How does an antibody grip a surface that mixes charged side chains, oily rings and exposed backbone? Each polar group it buries gives up water and needs a new partner, while each nonpolar patch calls for a matching shape. That is the problem posed by a site of strands and loops on a DUF4440 domain-containing protein from Aspergillaceae.

Target sequence: MPSMHDRIREDLIIKERALWTALTSADPGPAIEKLSHQEVNMIFPQTPILTLEGENKIQDAVKPPFHRFDTYSLDEVRVIIIDLMAGTVTYRVTATRGNKTYRANGSTTWQQASDGEWRIICHQETLV

Starting antibody Fv, heavy and light variable domains: VH: EVTLKESGPALVKPTQTLTLTCTFSGFSPGTGIGDAGWIRQPPGKALEWLANINEKDKTFYNPSLKNRLTISKDTSKNQVVLTMTNMDPVDTATYYCARATIFGYDVWGQGTMVTVSS VL: DIQMTQSPSSLSASVGDRVTITCLASEDIEGDLAWYQQKPGKAPKLLIYAADYLESGVPSRFSGSGSGTDYTLTISSLQPEDFATYYCQQDYGTTITFGGGTKVEIK

Modelled complex:
């Protein structure tokens, strides 16, 4: 039987893939907002720190022509369990847009809210 | 810091094949060449894209020139190679290699002048 | 194949002038447009990517705008070091096309 930690790892990997699947959709903004905590910070290469409601909005950065992709793959995926309600996912990502390749190391810290849903607290990507 | 340097002949006779080499250096650990491209510029004229190659070795060519162009990588030497067949005096240009990202061509070589004449 | 029509082909302006350069794409490129500066004898330098994002180290007097087929590079207060040729470049899909260039000369 899977342990509680094994279930958390599986859930967070599924959530991380949901984030990257949203980044390949026609309009990532609504899906990413739904995955996110109200106080989320996202840090993409060459952008200021992004939030949902501030001057530098996640919704503006995750649409064409910027942080939206055609395909993705995650490699070396690891989950660091902080406690039963929080964990960090780390990985390498390779994504494409047109004839270009995007490669980064990624990390996302997820927190389980009172409604039982895992939400992004912080997400960062570093170019490789 | 990534740097790029073009090398190849400065003079080519009409009908000959041009081979240009771009040598990459200064990579971050655990990375490779990534995506790269070639762009040329005839004296006093506009930039013209020639070819790109992505990290998975998929190639992309300027449609007007694709029958004459081949782009490839030699990862053991950190090189990207462009071959252009059937050279003509109108192909006289400075040839640049550049690193490609989804943010554009962010690192360029200094360029190499290729003159095509008898 | 997507054609990029850049205008004007050349212009002369005084230090302190506002300069505007336009690029028209033959079809919607969804903001996949970059601007490059090239000084005589040098390789091009990336200024702006994704239509309106400044590359690191580029002065704030440079700005990009536009969507769809119509794109603009603006220099809000021209400086002597801005003497150069400027190129737009589309990166939509699998081919890449540069505009014809705009030569900016200082009076």
């Amino acid at each position: 039987m899977p342990s509680m930690h094994d279930r958390i790892r599986e859930d967070l990997i599924i959530k991380e893939r949901a984030l990257w699947t949203a980044l390949t959709s026609a309009d990532p903004g609504p899906a990413i907002e739904k995955l996110s905590h109200q106080e989320v910070n996202m840090i993409f290469p060459q952008t200021p720190i992004l939030t949902l409601e501030g001057e530098n909005k996640i919704q503006d950065a995750v649409k064409p022509p910027f942080h939206r992709f055609d395909t993705y793959s995650l490699d070396e995926v690891r989950v660091i369990i902080i406690d039963l309600m929080a964990g960090t996912v780390t990985y390498r990502v390779t994504a494409t847009r047109g004839n270009k390749t995007y490669r980064a190391n990624g990390s996302t810290t997820w927190q389980q809210a009172s409604d039982g849903e895992w939400r992004i607290i912080c997400h960062q990507e570093t170019l490789v | 810091e990534v740097t790029l340097k073009e090398s190849g002949p400065a003079l080519v006779k009409p009908t000959q094949t041009l081979t240009l080499t771009c040598t990459f250096s200064g990579f971050s650990p655990g990375t490779g060449i990534g995506d790269a491209g070639w762009i040329r510029q005839p004296p006093g004229k506009a930039l013209e894209w020639l070819a790109n190659i992505n990290e998975k070795d998929k190639t992309f060519y300027n449609p007007s020139l694709k029958n004459r162009l081949t782009i490839s990588k030699d990862t053991s030497k950190n090189q990207v190679v462009l071959t252009m067949t059937n050279m003509d005096p109108v192909d006289t240009a400075t040839y640049y290699c550049a690193r490609a990202t989804i943010f554009g061509y962010d690192v360029w070589g200094q360029g190499t002048m290729v003159t095509v004449s008898s | 194949d997507i054609q990029m029509t850049q205008s004007p082909s050349s212009l002369s302006a005084s230090v302190g002038d506002r300069v505007t350069i336009t690029c028209l794409a033959s079809e919607d490129i969804e903001g996949d447009l970059a601007w490059y500066q090239q000084k005589p004898g040098k390789a091009p330098k990336l200024l702006i990517y994704a239509a309106d994002y400044l590359e690191s180290g580029v002065p704030s007097r440079f700005s990009g705008s536009g969507s769809g087929t119509d794109y603009t590079l603006t220099i809000s207060s021209l400086q002597p070091e801005d003497f150069a040729t400027y190129y737009c470049q589309q990166d939509y899909g699998t081919t890449i096309t540069f505009g014809g260039g705009t030569k900016v000369e200082i009076k």

Nothing here is measured: both the structures and the outcomes are computed predictions. Binder residues carry H: for the heavy chain or L: for the light chain, and target residues have no prefix. Numbering is sequential along each chain and follows no antibody scheme. Every step modifies the incumbent, the best design so far.

## Step 1: L:Y49->L + L:T95->S

The framework residue L:Y49 rests against Q46 and F66 and hydrogen-bonds to the Q46 backbone, while L:T95 only grazes N99. If we make L:Y49->L + L:T95->S, do we lose affinity?

Yes, predicted affinity falls, and the starting design stays. The variant has no dependable pose to inspect. Leucine lacks tyrosine's ring and hydroxyl, a plausible cost, but the serine may also contribute.

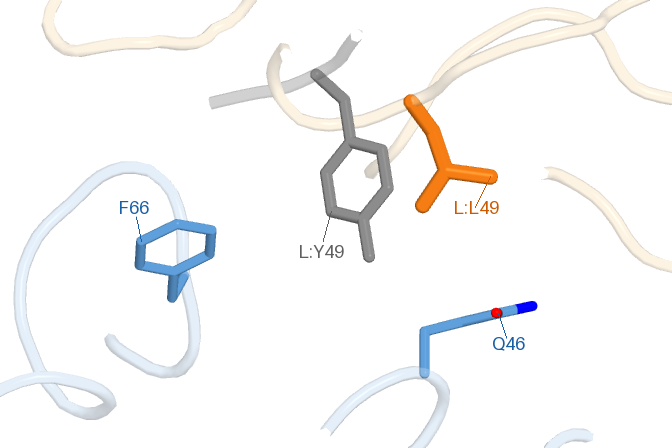
L:Y49->L beside Q46 and F66, with the old side chain gray, the new one orange and target residues blue. Throughout, dashed lines are the polar contacts of just the one model drawn; the discussion ignores those that don't recur across predictions.

## Step 2: H:D35->N + L:G93->Y

In CDR-H1, H:D35 hydrogen-bonds to the side chain and backbone of T101. In CDR-L3, L:G93 pairs backbone to backbone with N99. What is your best estimate: does H:D35->N + L:G93->Y strengthen, weaken or preserve binding?

It weakens binding, by the model's estimate, and leaves the pose uncertain. Removing a charge near a basic strand could be responsible, as could crowding a close backbone contact with a ring.

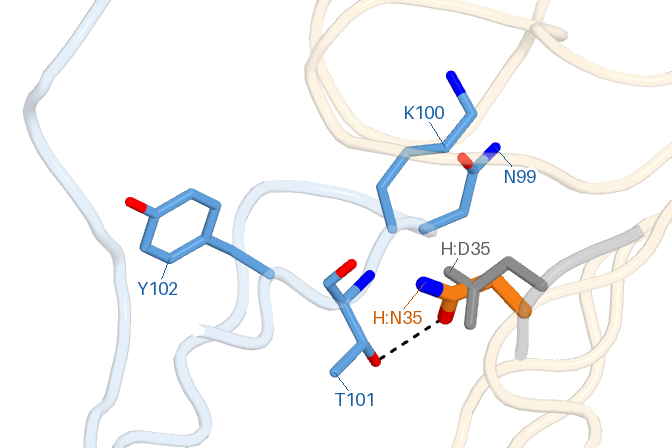
H:D35->N with N99, K100, T101 and Y102 of the target.

## Step 3: L:E30->Y

L:E30, in CDR-L1, just brushes the loop prolines P64 and P65. How does L:E30->Y affect recognition of the target?

Predicted recognition looks essentially the same, so the change is not kept. The tyrosine lies against P64, and L:D32 takes over contact with P65 from L:A50. The rearrangement appears to be an even trade.

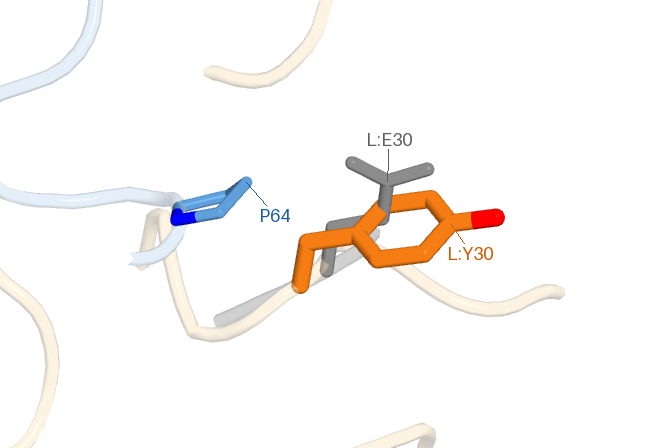
L:E30->Y beside P64.

## Step 4: H:D35->S + L:D32->G

H:D35 holds T101, and L:D32 in CDR-L1 forms a salt bridge with R97. Does H:D35->S + L:D32->G reduce binding?

Yes, it reduces predicted binding, and no reliable pose emerges. Both changes strip negative charge from a surface facing arginine and lysine, which may explain the loss, though their shares cannot be separated.

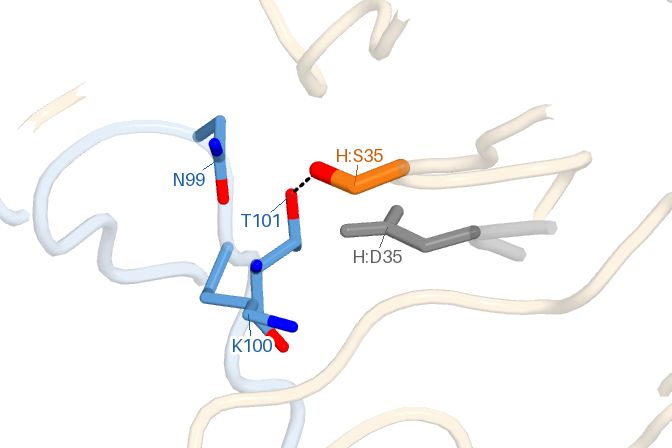
H:D35->S with N99, K100 and T101.

## Step 5: L:G31->W + L:D32->F

L:G31 makes only glancing contact with P65, next to the bridge from L:D32 to R97. Does making L:G31->W + L:D32->F cost us affinity?

Yes, computed affinity drops, and the model cannot place the binder with confidence. Phenylalanine cannot form the salt bridge, and adjacent large rings may be hard to accommodate.

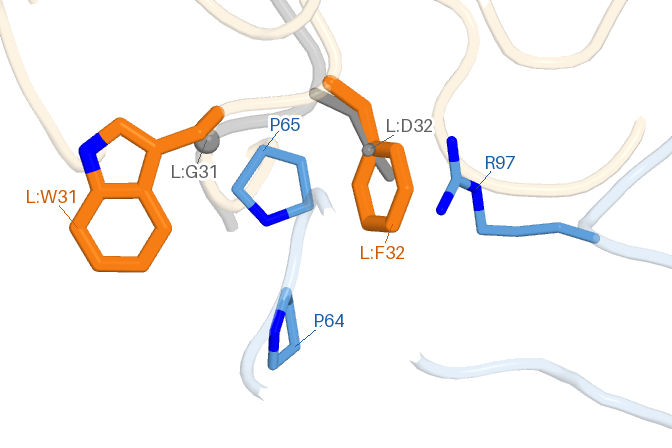
L:G31->W + L:D32->F with P64, P65 and R97.

## Step 6: H:F60->I + H:F103->L

H:F60 in CDR-H2 leans on N99, and H:F103 in CDR-H3 sits among Q46, F66 and L127. Would you expect H:F60->I + H:F103->L to strengthen, weaken or preserve binding?

The prediction is weaker binding, so the start remains the incumbent. With no trustworthy pose, we can only infer that a smaller, branched side chain replaces a flat ring poorly at one or both positions.

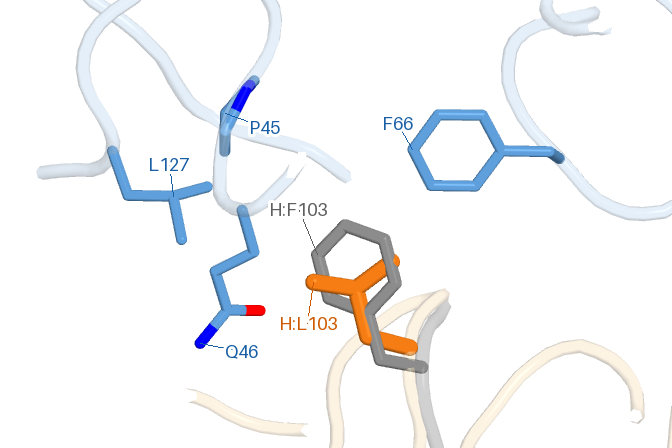
H:F103->L with P45, Q46, F66 and L127.

## Step 7: H:I102->Y

H:I102, in CDR-H3, touches F69, K100 and the target's own Y102. What does H:I102->Y do to recognition?

Predicted recognition improves greatly, and this variant becomes the incumbent. The tyrosine keeps those neighbours, reaches R97 and T101, and hydrogen-bonds to the backbone of F66 and R68, while its own backbone pairs with that of T101. Elsewhere, salt bridges form from L:E30 to R97 and from L:D32 to K100, although H:D35, H:A100 and H:F103 lose some packing. The likely advantage is that the ring fills the space between strand and loop while delivering a hydroxyl to exposed backbone.

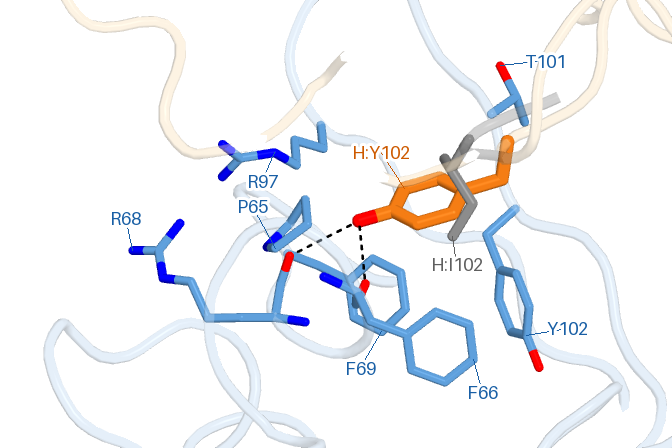
H:I102->Y with P65, F66, R68, F69, R97, T101 and Y102 of the target.

## Step 8: L:Y53->W

L:Y53, in CDR-L2, lies against F66. Does L:Y53->W reduce binding?

No, predicted binding holds, but without a clear gain the incumbent stays. Tryptophan keeps F66 and extends to Q46 and T47, so a wider footprint does not automatically make a better design.

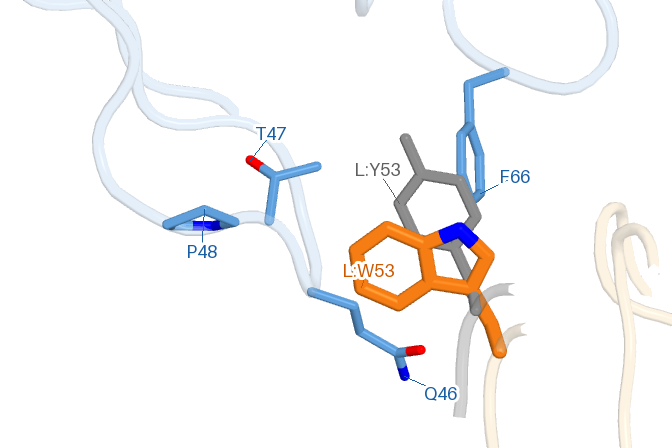
L:Y53->W with Q46, T47, P48 and F66.

## Step 9: L:G31->I + L:E55->H

L:G31 skims P65, and L:E55 in CDR-L2 hardly reaches Q46. If we make L:G31->I + L:E55->H, do we lose affinity?

Yes, predicted affinity falls sharply, and the pair is dropped. Isoleucine meets P65 while L:A50 loses it, and the histidine finds no lasting partner on the target. These modest shifts do not explain so large a loss.

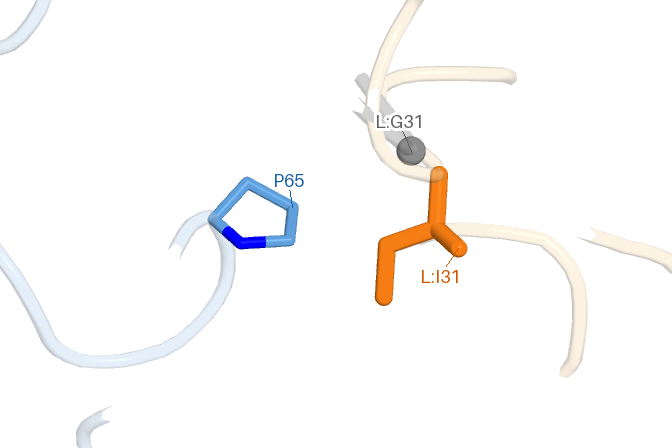
L:G31->I beside P65.

## Step 10: H:N52->L + H:K56->E

In CDR-H2, H:N52 grazes N99, and H:K56 has no consistent contact with the target. By your estimate, does H:N52->L + H:K56->E strengthen, weaken or preserve binding?

It strengthens modelled binding, and both changes enter the incumbent. Leucine settles against N99, and the glutamate forms a salt bridge with R103. H:D35 also bridges to R103, giving up its hydrogen bond to the T101 side chain, and H:E55 slips off T101. Replacing a positive charge with a negative one near an arginine plausibly helps, but the leucine may share the credit.

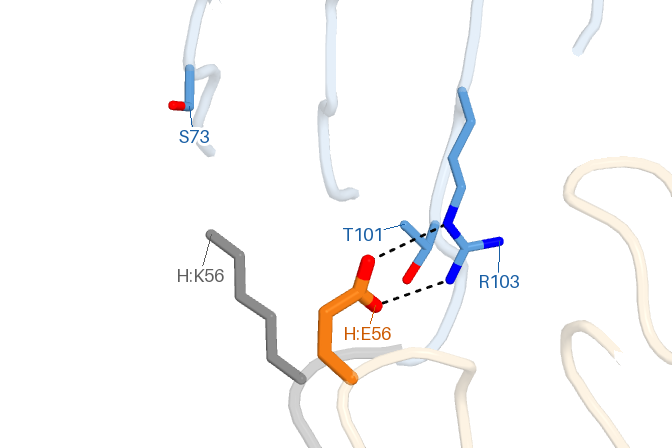
H:K56->E with S73, T101 and R103.

## Step 11: H:Y102->T

H:Y102 now hydrogen-bonds to the F66 backbone and contacts F69, R97, K100, T101 and the target's Y102. How well is the target recognised after H:Y102->T?

Predicted recognition suffers badly, and tyrosine stays. No pose is secure enough to interpret. Threonine also has a hydroxyl, but it is probably too short to reach the loop or fill the space the ring leaves.

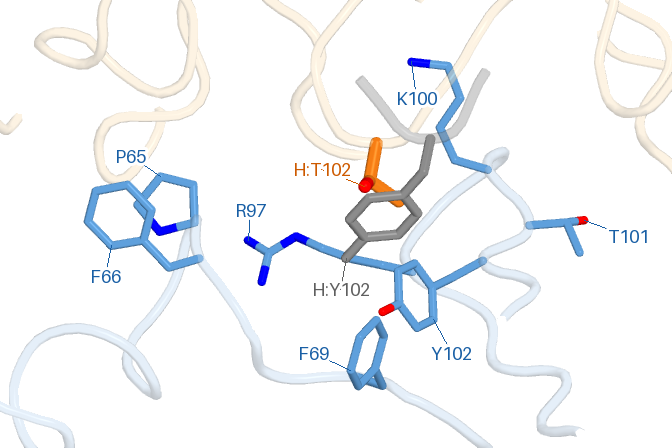
H:Y102->T with P65, F66, F69, R97, K100, T101 and Y102 of the target.

## Step 12: L:A50->F + L:Y53->W

In CDR-L2, L:A50 touches P65 and L:Y53 touches F66. Does L:A50->F + L:Y53->W reduce binding?

No, it increases predicted binding, and both changes are carried forward. Phenylalanine covers P65 and F66, while tryptophan spans Q46, T47 and F66. Among other shifts, H:Y102 trades packing against R97 for F66, L:E30 meets P64, and L:Y49 loosens from Q46. Aromatic faces generally suit proline and phenylalanine. Since tryptophan alone makes little difference in step 8, the gain may come from L:F50 or from the rings together, but L:A50->F is not tested alone.

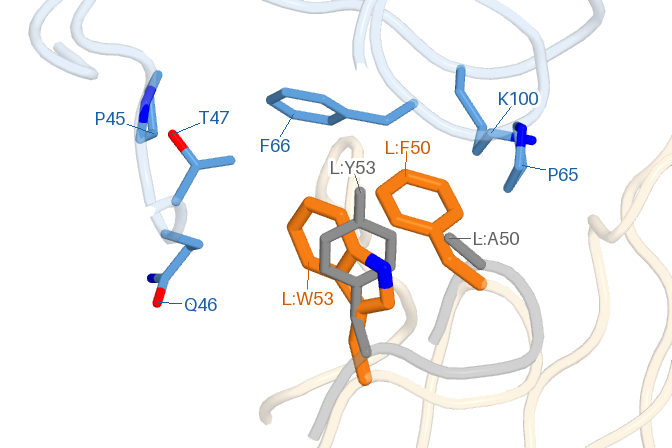
L:A50->F + L:Y53->W with P45, Q46, T47, P65, F66 and K100.

## Step 13: H:Y102->L

H:Y102 lies between the loop residues F66 and F69 and the target strand from K100 to Y102, still bonded to the F66 backbone. Do we give up affinity with H:Y102->L?

Yes, computed affinity falls steeply, and the incumbent stands. Leucine touches only F69, K100 and the target's Y102, as the original isoleucine does. H:D35 returns to T101, and both it and H:E56 lose their bridges to R103. Hydrophobic bulk alone seems insufficient here, and the tyrosine may also help seat the rest of the heavy chain.

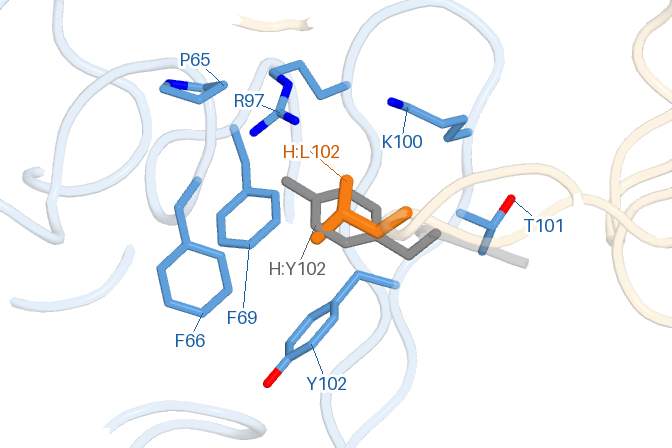
H:Y102->L with P65, F66, F69, R97, K100, T101 and Y102 of the target.

## Step 14: L:G31->I + L:Y49->H

In the incumbent, L:G31 has only faint contact with P65, as does L:Y49 with Q46. Would you estimate that L:G31->I + L:Y49->H strengthens, weakens or preserves binding?

It weakens predicted binding, and neither change is kept. Isoleucine presses on P65 and histidine hydrogen-bonds to Q46, but N99 loses its hydrogen bond with the L:D91 backbone and its packing with L:I96. The local gains may come at the expense of CDR-L3, though neither change can be singled out.

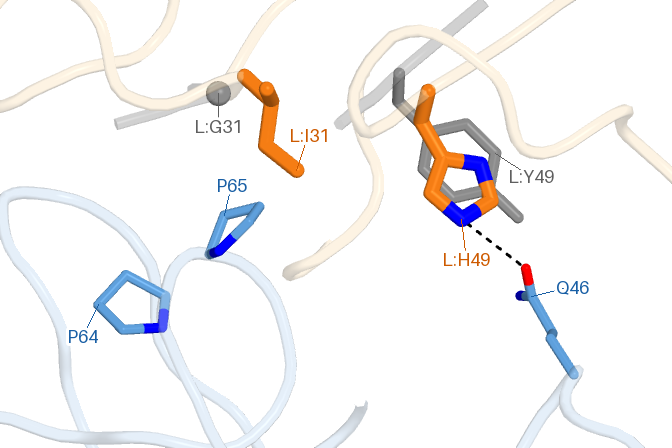
L:G31->I + L:Y49->H with Q46, P64 and P65.

## Step 15: L:E30->Q + L:G31->M

L:E30 rests on P64, and L:G31 still skims P65. What is the effect of L:E30->Q + L:G31->M on recognition?

Modelled recognition is essentially unchanged, so the incumbent stays. Glutamine only brushes the prolines, while methionine lies against P65, perhaps offsetting that loss. In this pairing at least, L:G31 can give way to a larger side chain.

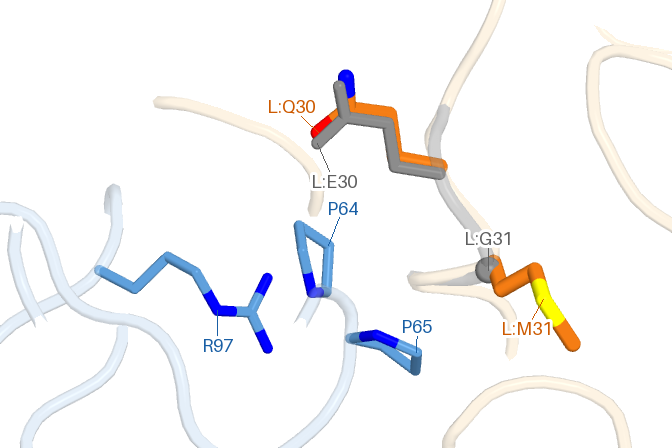
L:E30->Q + L:G31->M with P64, P65 and R97.

## What this target wants

The best design overall comes from step 12 and carries H:N52->L + H:K56->E + H:I102->Y + L:A50->F + L:Y53->W. It ranks far above the start, and its interface is predicted with confidence.

Final sequence: VH: EVTLKESGPALVKPTQTLTLTCTFSGFSPGTGIGDAGWIRQPPGKALEWLALINEEDKTFYNPSLKNRLTISKDTSKNQVVLTMTNMDPVDTATYYCARATYFGYDVWGQGTMVTVSS VL: DIQMTQSPSSLSASVGDRVTITCLASEDIEGDLAWYQQKPGKAPKLLIYFADWLESGVPSRFSGSGSGTDYTLTISSLQPEDFATYYCQQDYGTTITFGGGTKVEIK

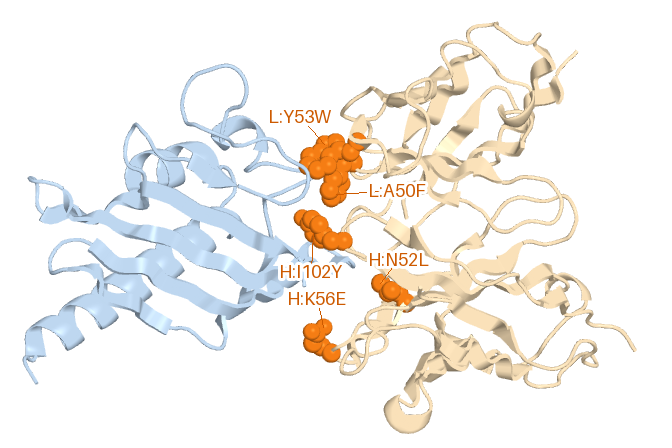
The whole final complex, with the target pale blue, the binder pale orange and side chains that differ from the start as orange spheres.

Above all, the predictions favor tyrosine at H:102, with its ring between strand and loop and its hydroxyl on the F66 backbone. Isoleucine, leucine and threonine all fare far worse, and single changes isolate that preference.

The remaining preferences rest largely on paired changes and modelled contacts. They favor acids facing the target's basic residues: H:D35, H:E55 and H:E56 around R103, L:D32 between R97 and K100, and L:D91 at K100. They also favor aromatic rings around P65 and F66, supplied by H:F103, L:F50 and L:W53. N99 is held by packing from H:L52, H:F60 and L:I96 and by the backbones of L:D91 and L:G93.

The predictions argue for caution in removing the charges of H:D35 or L:D32, enlarging L:G93, or replacing H:F60, H:F103, L:Y49 or L:E55. Both pairs containing isoleucine at L:31 also fare worse, and no variant adding bulk at L:30 or L:31 improves predicted binding, even when it makes a new contact.